Reshaping a nanobody against an Ilumatobacter protein

The starting design is a nanobody that sits against a helical stretch and nearby loops of its target, a polyketide cyclase/dehydrase/lipid transport protein from Ilumatobacter (the sequence may be one domain of it). All structures and changes in binding described here are computed, and none has been confirmed by measurement.

Target sequence: MKPWWVEREIAAPAGEAWALLVDVERWPAWGPSVSDAGLDGDAFGLGATGWVRTAVGVRVPFEITSFEDGEEWGWKVAGIPATDHRVRPVTDDRCVVGFGVPPLVAPYALVCRRALATIDGLLTG

Starting nanobody: QVQLQESGGGLVQAGGSLRLSCAASGNPDAFKFMGWYRQAPGKEREFVAAIDDDGGTEYADSVKGRFTISRDNAKNTVYLQMNSLKPEDTAVYYCASIIFAYWGQGTQVTVSS

Backbone model:
């Protein structure tokens, strides 16, 4: 089943958006489901592991299961495939940031739209 | 520490309307993303509609155009207006705090043909 992509065009360079998406320490600033996060090693990339703390304080592990540097990454959280993340340049100063929401229809598209609005604010504000 | 109480369920003829309410109390951080789910006998609970605290909404395809979710932040209450009801809408409807995974006790909606 192909994921549903929720996207937002942002007046910021794609590289800056990408840097925000792969900086695990910045995830709580834009991810409503994440109150804290940490990477187990030094590098974010395919096979990287770490943990997220949910909104209710539960710490769960993650693993990066797909990774195209500067373009897209996906992951498993507590062993379950979760959102995909991508960035596409439009111009030198504009990009499109998107989240791939698994399953057909989910309230998580609403959470992802809120996250994209927050990312926009962090990059342009 | 969060309580969600649904009301407004009942018996209605097909084509009719009902309005469900969900009164929320407790930690306000839990109310940023609120929603309605439903469960018919012998089936899995399914998503119906969601709303954020800025008025953003999502709907299941099966209810688009017929159901409207709304909220009153002063009353800390979420509503589901259900129009053009069909027998397949018969279910227990649950209010939920989506990210925190809190659930109400449910309210029965029965749509007769």
């Amino acid at each position: 089943m192909k994921p549903w992509w929720v996207e937002r065009e942002i007046a910021a360079p794609a590289g800056e958006a990408w840097a925000l998406l792969v900086d695990v320490e910045r995830w709580p600033a834009w991810g409503p489901s994440v109150s804290d996060a940490g990477l187990d090693g030094d590098a974010f990339g395919l096979g990287a592991t770490g943990w997220v703390r949910t909104a209710v304080g539960v710490r769960v592990p993650f693993e990066i299961t797909s990774f195209e540097d500067g373009e897209e990454w996906g992951w498993k959280v507590a062993g379950i495939p979760a959102t995909d993340h991508r960035v596409r340049p439009v111009t030198d100063d504009r990009c499109v940031v998107g989240f791939g929401v698994p399953p057909l229809v989910a309230p998580y598209a609403l959470v992802c739209r809120r996250a994209l609005a927050t990312i926009d604010g962090l990059l342009t504000g | 520490q969060v309580q969600l109480q649904e009301s407004g369920g009942g018996l209605v003829q097909a084509g009719g309307s009902l309005r469900l309410s969900c009164a929320a109390s407790g930690n306000p951080d839990a109310f940023k993303f609120m929603g309605w789910y439903r469960q018919a006998p012998g089936k899995e609970r399914e998503f119906v509609a969601a709303i954020d605290d800025d008025g953003g909404t999502e709907y299941a395809d099966s209810v688009k155009g017929r159901f409207t979710i709304s909220r009153d932040n002063a009353k800390n209450t979420v509503y589901l207006q259900m129009n053009s009801l069909k027998p397949e809408d018969t279910a227990v409807y649950y209010c939920a705090s989506i990210i925190f995974a809190y659930w109400g006790q449910g309210t029965q909606v029965t749509v007769s043909s």

Residues are numbered sequentially along each chain, with no antibody numbering scheme. In the binder's CDR1, Phe33 rests against the target's Pro32, Leu110, Val111 and Arg114, while Lys32 brings its positive charge close to that arginine. CDR2 is acidic: Asp52, Asp53 and Asp54 form salt bridges with the target's Arg114, and Glu58 pairs with the target's Arg113, which also shares a backbone hydrogen bond with the binder's Thr57.

From the framework, Phe47 leans on the target's Pro107. In CDR3, Ile99 touches the target's Pro32 and Val111, and Phe100 covers its Ala55 and Val56. Each mutant is compared with the baseline, meaning the best design so far.

The first mutant puts proline in place of Ala50 and serine in place of Asp53. Introducing the pair is predicted to lower binding sharply. Ala50 only grazes the target's Pro107 and Leu110, Asp53 pairs with its Arg114, and the mutant finds no reliable pose. Proline may distort the strand leading into CDR2, and serine gives up a charge, but either could be responsible.

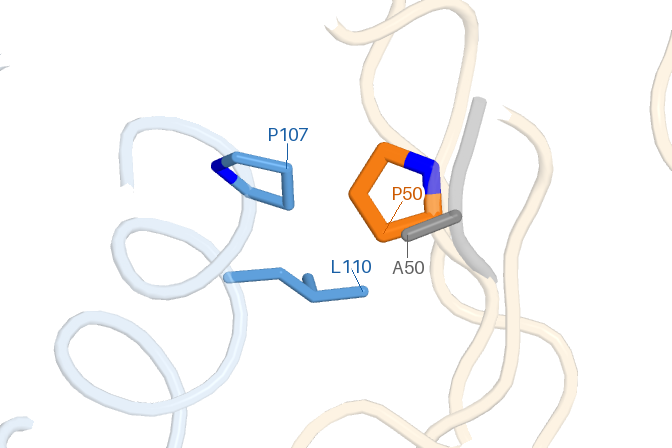
Proline in place of Ala50 near the target's Pro107 and Leu110, with the old side chain gray, the new one orange and target residues blue. Throughout, dashed lines are the polar contacts of just the one model drawn; only those that persist from model to model count as bonds in the text.

Next comes glutamate in place of Asp52. What this edit produces, in the model, is far weaker binding. The aspartate lies against the target's Leu110 and Arg114 and forms a salt bridge with the latter, whereas the glutamate version cannot be placed with confidence. The charge is unchanged, so the site probably demands a particular length and shape too.

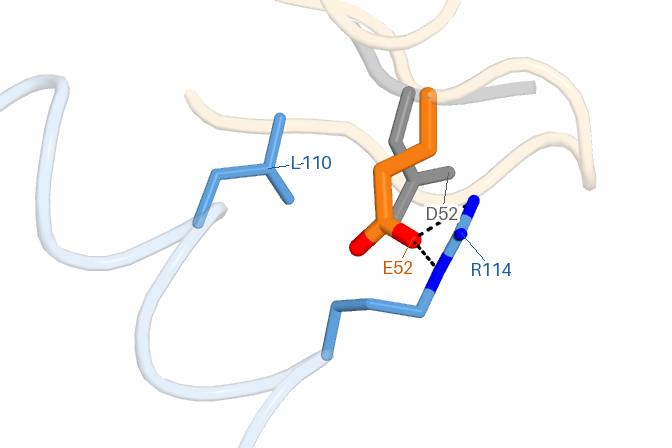
Glutamate in place of Asp52, with the target's Leu110 and Arg114.

Leucine in place of Glu58 follows. Judged against the baseline, its predicted hold is firmer. The salt bridge to the target's Arg113 disappears, but leucine settles against the target's Trp4 and Pro107, and the binder's Tyr37 now reaches Pro107 as well. Covering these nonpolar rings seems to be worth more than the ion pair. This mutant becomes the baseline.

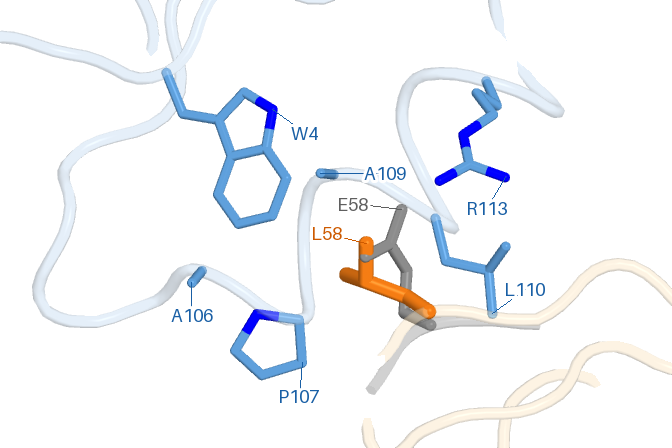
Leucine in place of Glu58, with target residues including Trp4, Pro107 and Arg113.

Arginine in place of Lys32, together with tyrosine in place of Phe100, seems to do little to computed binding. Lys32 has no steady contact in this baseline, while arginine puts a like charge near the target's Arg114, and the binder's Asp54 loses its salt bridge there. Tyrosine covers the target's Ala55 and Val56 just as phenylalanine does. Neither edit is kept.

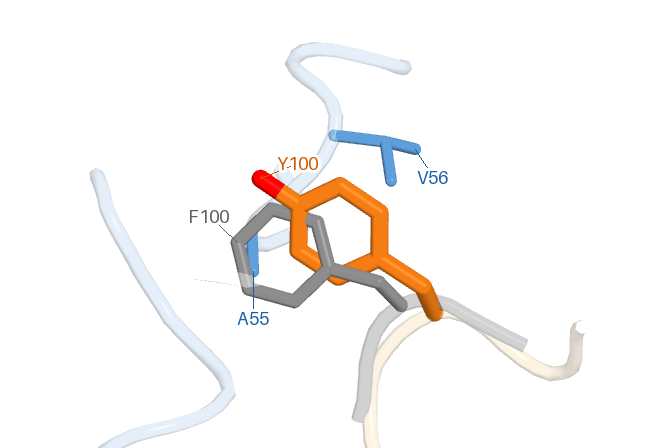
Tyrosine in place of Phe100, with the target's Ala55 and Val56.

Now asparagine replaces both Asp52 and Asp54. The model suggests that this leaves affinity much lower than before. Both aspartates pair with the target's Arg114, and without them no convincing pose emerges. Asparagine has nearly the same shape but no charge, which points to lost electrostatic attraction, without showing which position matters more.

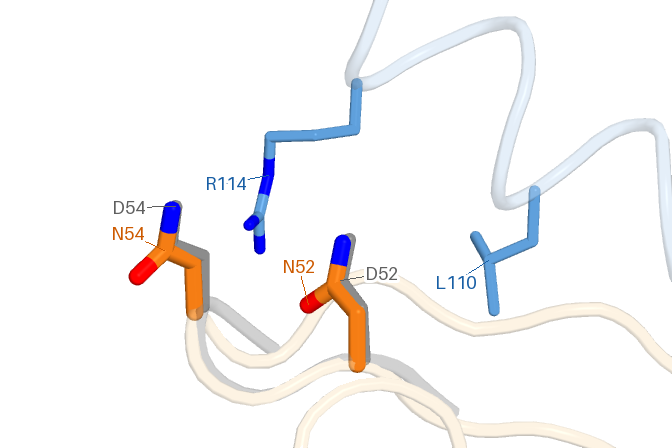
Asparagine in place of Asp52 and Asp54, with the target's Leu110 and Arg114.

Introducing leucine in place of Phe33 is expected to lower binding. The ring spans the target's Pro32, Leu110, Val111 and Arg114, while leucine reaches only Pro107 and Leu110. Its neighbours shift too: the binder's Phe47 and Ala50 gain contacts, but Leu58 leaves the target's Pro107, and Ile99 leaves the target's Pro32 and Ser33. The smaller side chain apparently cannot bridge helix and loop as the ring does.

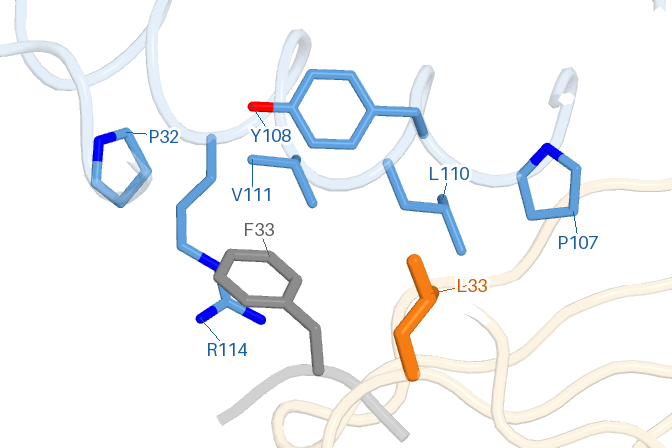
Leucine in place of Phe33, with target residues including Pro32, Pro107, Leu110, Val111 and Arg114.

What glycine in place of Asp54 produces is essentially unaltered predicted binding. A salt bridge with the target's Arg114 dwindles to a glancing contact at no apparent cost, perhaps because the binder's Asp52 and Asp53 already satisfy that arginine. In hindsight, this makes position 52 the likelier problem in the double asparagine mutant. The baseline keeps Asp54.

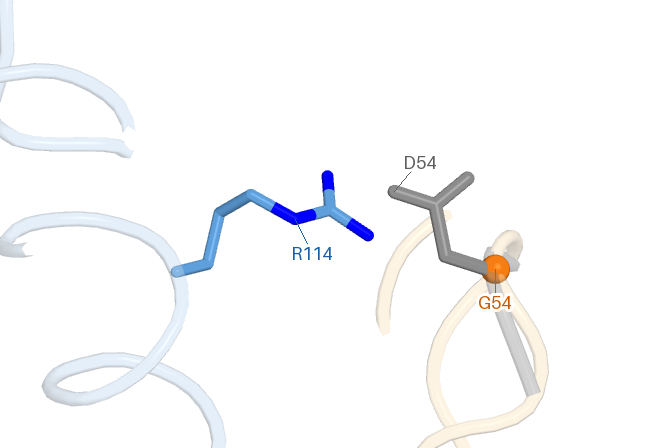
Glycine in place of Asp54, with the target's Arg114.

With arginine in place of Asp29, the modelled hold is neither firmer nor looser than the baseline's. The aspartate has no steady partner, and the arginine merely brushes the target's Ala55, while the binder's Ile99 slips off the target's Ser33. Reversing this charge probably matters little because it sits at the rim of the interface. The edit is dropped.

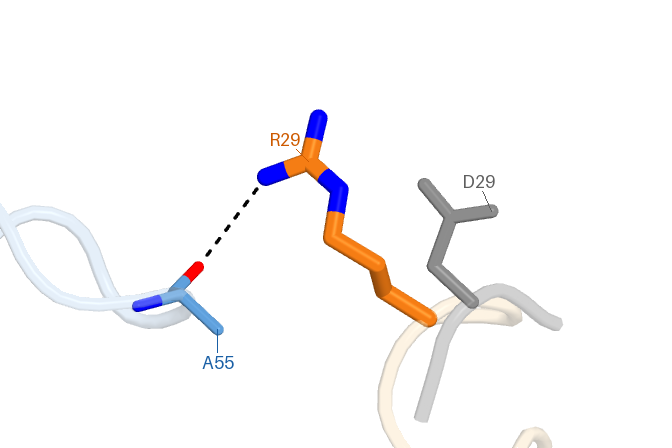
Arginine in place of Asp29, with the target's Ala55.

Glutamate in place of Asp54 seems to do nothing much to predicted binding. The longer side chain keeps the salt bridge and also lies along the target's Arg114. Position 54 thus accepts a longer acid or no side chain at all, quite unlike position 52. The baseline is unchanged.

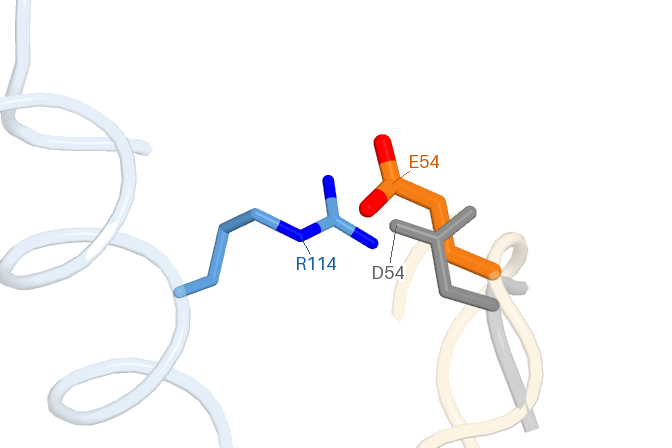
Glutamate in place of Asp54, with the target's Arg114.

The next mutant has glutamate in place of Asp53 and aspartate in place of Leu58. The model suggests that its affinity is far lower. In the baseline, Asp53 pairs with the target's Arg114 and Leu58 covers its Trp4 and Pro107, but the mutant has no dependable pose. A short, charged side chain on that nonpolar patch is a plausible cause, though the longer acid at 53 could also contribute.

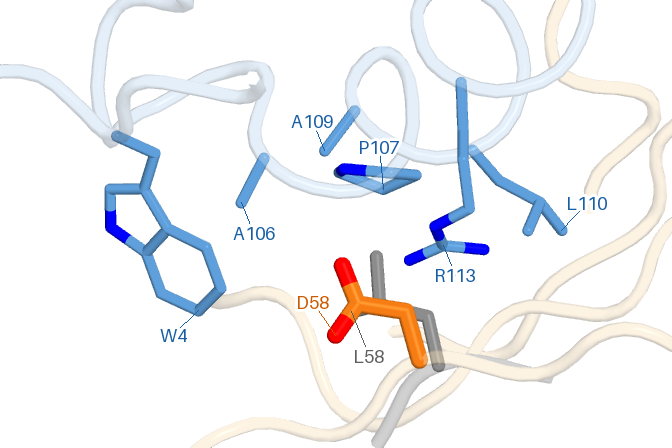
Aspartate in place of Leu58, with target residues including Trp4, Pro107 and Leu110.

Introducing aspartate in place of Gly56 and glycine in place of Phe100 is predicted to raise binding. Gly56 hardly reaches the target's Leu110, whereas aspartate rests on it and forms a salt bridge with the target's Arg113, giving that arginine an acidic partner again. At 100, glycine gives up the ring's packing on the target's Ala55 and Val56, keeping only a faint touch on Val56. The new salt bridge is an appealing explanation, but neither edit is tested alone. Both enter the baseline.

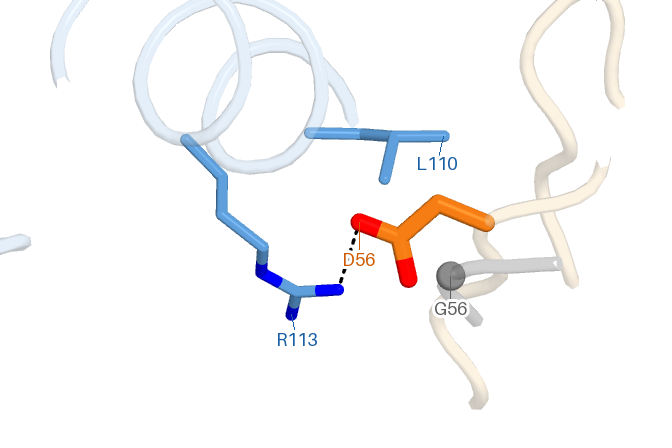
Aspartate in place of Gly56, with the target's Leu110 and Arg113.

What tryptophan in place of Ile99 produces is much weaker computed binding. Isoleucine fits among the target's Pro32, Ser33 and Val111. Tryptophan keeps Ser33 and Val111 and extends to Ala55 and Tyr108, but loses Pro32. The bulky ring may be too large to sit in the same spot, so reaching new residues need not mean a better fit.

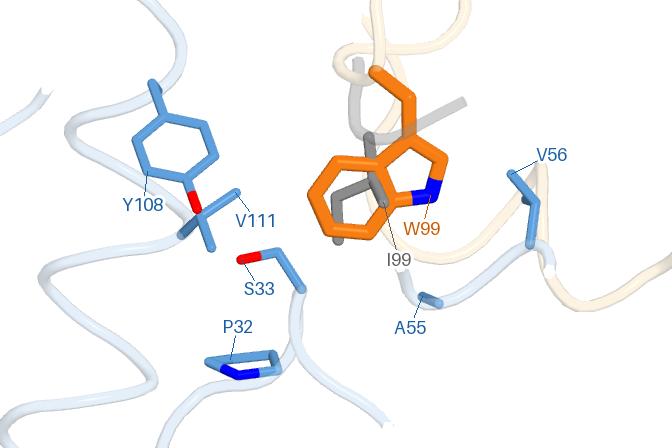
Tryptophan in place of Ile99, with target residues including Pro32, Ser33, Ala55, Tyr108 and Val111.

Glutamate in place of Pro28 is then combined with arginine in place of Asp29. Against the baseline, the predicted hold is about the same. Position 28 makes no lasting contact either way, and position 29 trades a light touch on the target's Ala55 and Val56 for one on Ser35 and Ala55. The binder's Ile99 moves from the target's Ser33 to Ala55. This end of CDR1 again looks peripheral, and neither edit stays.

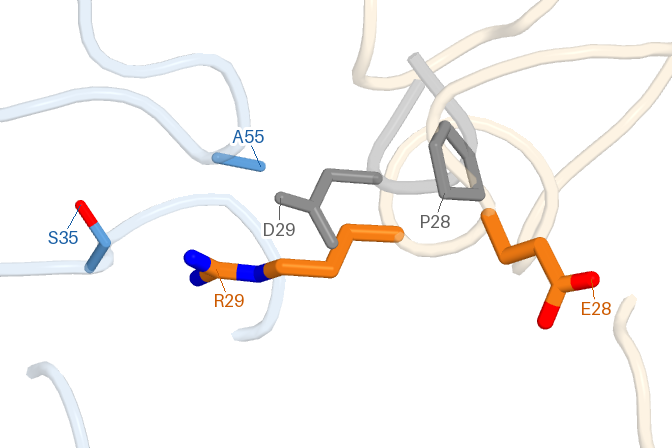
Glutamate in place of Pro28 and arginine in place of Asp29, with the target's Ser35 and Ala55.

Isoleucine in place of Leu58, with threonine in place of Ile98, seems to hurt predicted binding badly. In this baseline Leu58 lies on the target's Pro107 and Leu110; isoleucine keeps Leu110 but exchanges Pro107 for Trp4. Ile98 also rests on Pro107, and threonine keeps that contact while adding the target's Tyr108. Poorer nonpolar cover of the proline may be involved, though the contacts alone do not explain so large a drop.

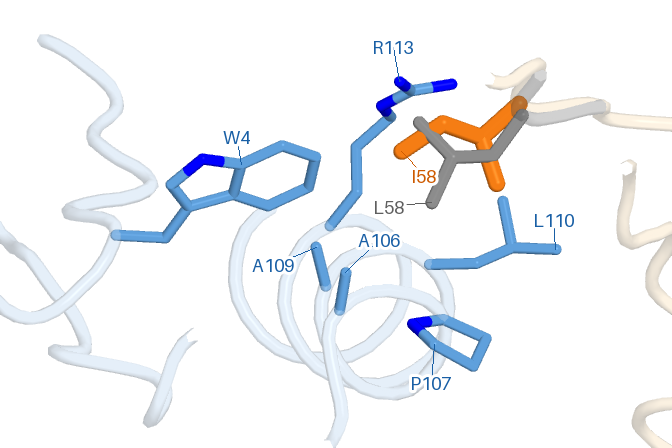
Isoleucine in place of Leu58, with target residues including Trp4, Pro107 and Leu110.

The model suggests that leucine in place of Ile99 leaves affinity about where it was. Leucine preserves the contacts with the target's Pro32, Ser33 and Val111 and adds Ala55. Set beside the tryptophan result, this implies that size matters more here than the exact branching. The baseline retains Ile99.

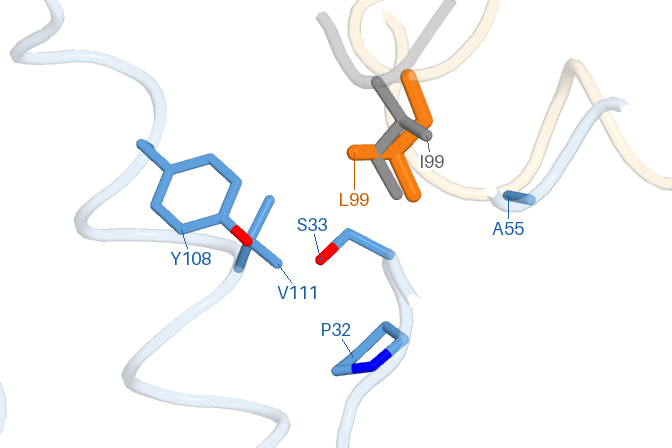
Leucine in place of Ile99, with target residues including Pro32, Ser33, Ala55 and Val111.

Introducing tyrosine in place of Asp52 and aspartate in place of Leu58 is expected to lower binding steeply. No trustworthy pose results. Tyrosine replaces the small acid paired with the target's Arg114 with a large neutral ring, while aspartate puts a charge where leucine covers the target's Pro107 and Leu110. Either could plausibly upset the interface.

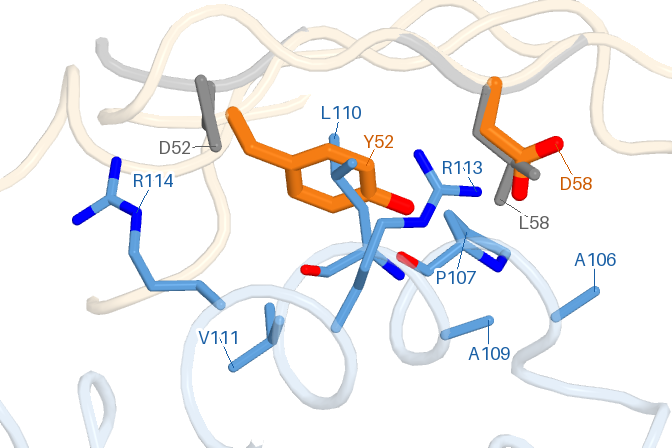
Tyrosine in place of Asp52 and aspartate in place of Leu58, laid onto the earlier design's pose, with target residues including Pro107, Leu110 and Arg114.

What threonine in place of Ile98 produces on its own is weaker predicted binding. Isoleucine's contact with the target's Pro107 is gone, and the smaller, more polar threonine only skims Val111, so this spot appears to want a nonpolar side chain. The drop is milder than when isoleucine also replaced Leu58, suggesting that the edit at 58 added to that loss.

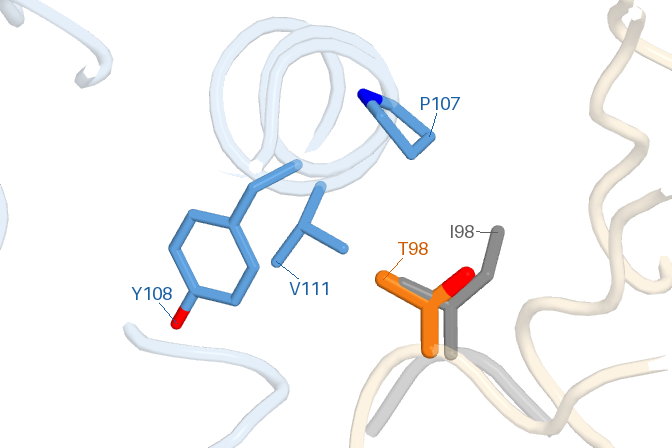
Threonine in place of Ile98, with the target's Pro107, Tyr108 and Val111.

With serine in place of Phe33 and isoleucine in place of Leu58, the modelled hold is far looser than the baseline's. The mutant settles into no clear pose. Serine is presumably too small and polar to replace a ring spanning the target's Pro32, Leu110, Val111 and Arg114. Isoleucine is already suspect against the target's Pro107, however, so the blame cannot be divided.

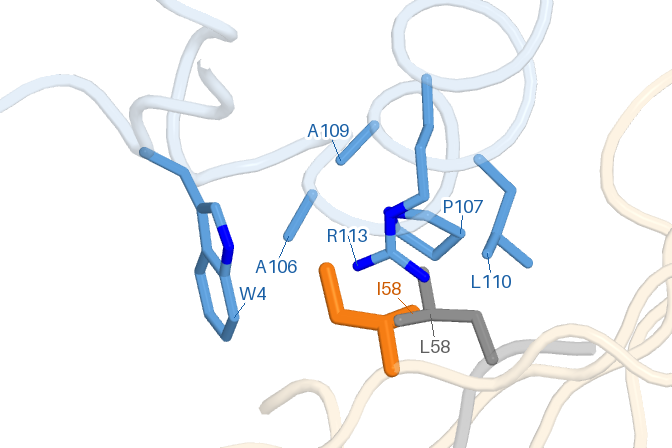
Isoleucine in place of Leu58, with target residues including Pro107, Leu110 and Arg113.

Tyrosine in place of Phe33, paired with tryptophan in place of Leu58, seems to hurt computed binding greatly. Tyrosine keeps all of phenylalanine's contacts and adds a hydrogen bond to the target's Arg114. Tryptophan stays on the target's Leu110 and spreads to Trp4, Ala109 and Arg113, but leaves Pro107. Its bulk or the lost proline contact may be the trouble, although a cost from tyrosine's hydroxyl cannot be excluded.

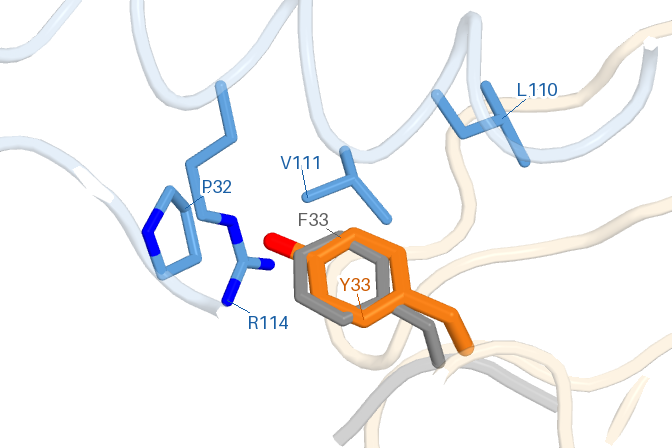
Tyrosine in place of Phe33, with the target's Pro32, Leu110, Val111 and Arg114.

The best design overall carries leucine in place of Glu58, aspartate in place of Gly56 and glycine in place of Phe100. It is predicted to bind far better than the starting nanobody, with moderate confidence in the modelled interface.

Final nanobody: QVQLQESGGGLVQAGGSLRLSCAASGNPDAFKFMGWYRQAPGKEREFVAAIDDDGDTLYADSVKGRFTISRDNAKNTVYLQMNSLKPEDTAVYYCASIIGAYWGQGTQVTVSS

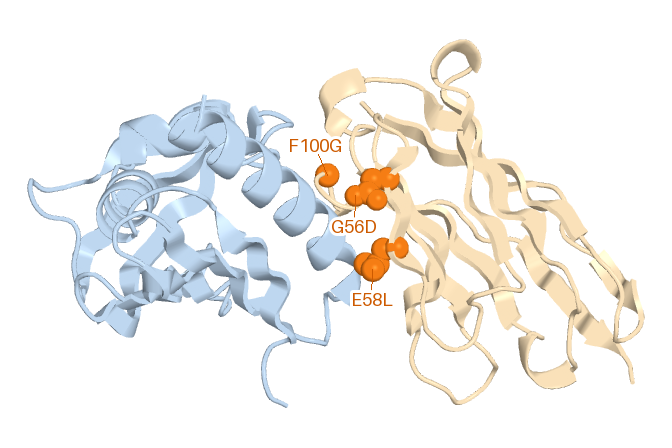
The final complex, with the target pale blue, the binder pale orange and the side chains that differ from the start as orange spheres.

For this target, the predictions favor well-sized nonpolar side chains on the helix and acids facing its arginines. The binder's Phe33 links the target's Pro32 with Leu110, Val111 and Arg114. The binder's Leu58 and Ile98, supported by Tyr37 and Phe47, cover the target's Pro107, and isoleucine or leucine at 99 fits against its Pro32, Ser33 and Val111.

Among the binder's acids, the predictions favor keeping aspartate at 52 against the target's Arg114. Asp53 joins it, though it is never changed alone, and position 54 is forgiving. Asp56 pairs with the target's Arg113, with its predicted benefit seen only alongside glycine at 100. The binder's positions 28 and 29 appear to contribute little.

The predictions argue against lengthening Asp52, shrinking Phe33, making position 98 polar or crowding position 99 with tryptophan. They also favor leaving leucine at 58: it outperforms glutamate, and every mutant that replaces it fares much worse, albeit always in company with another edit.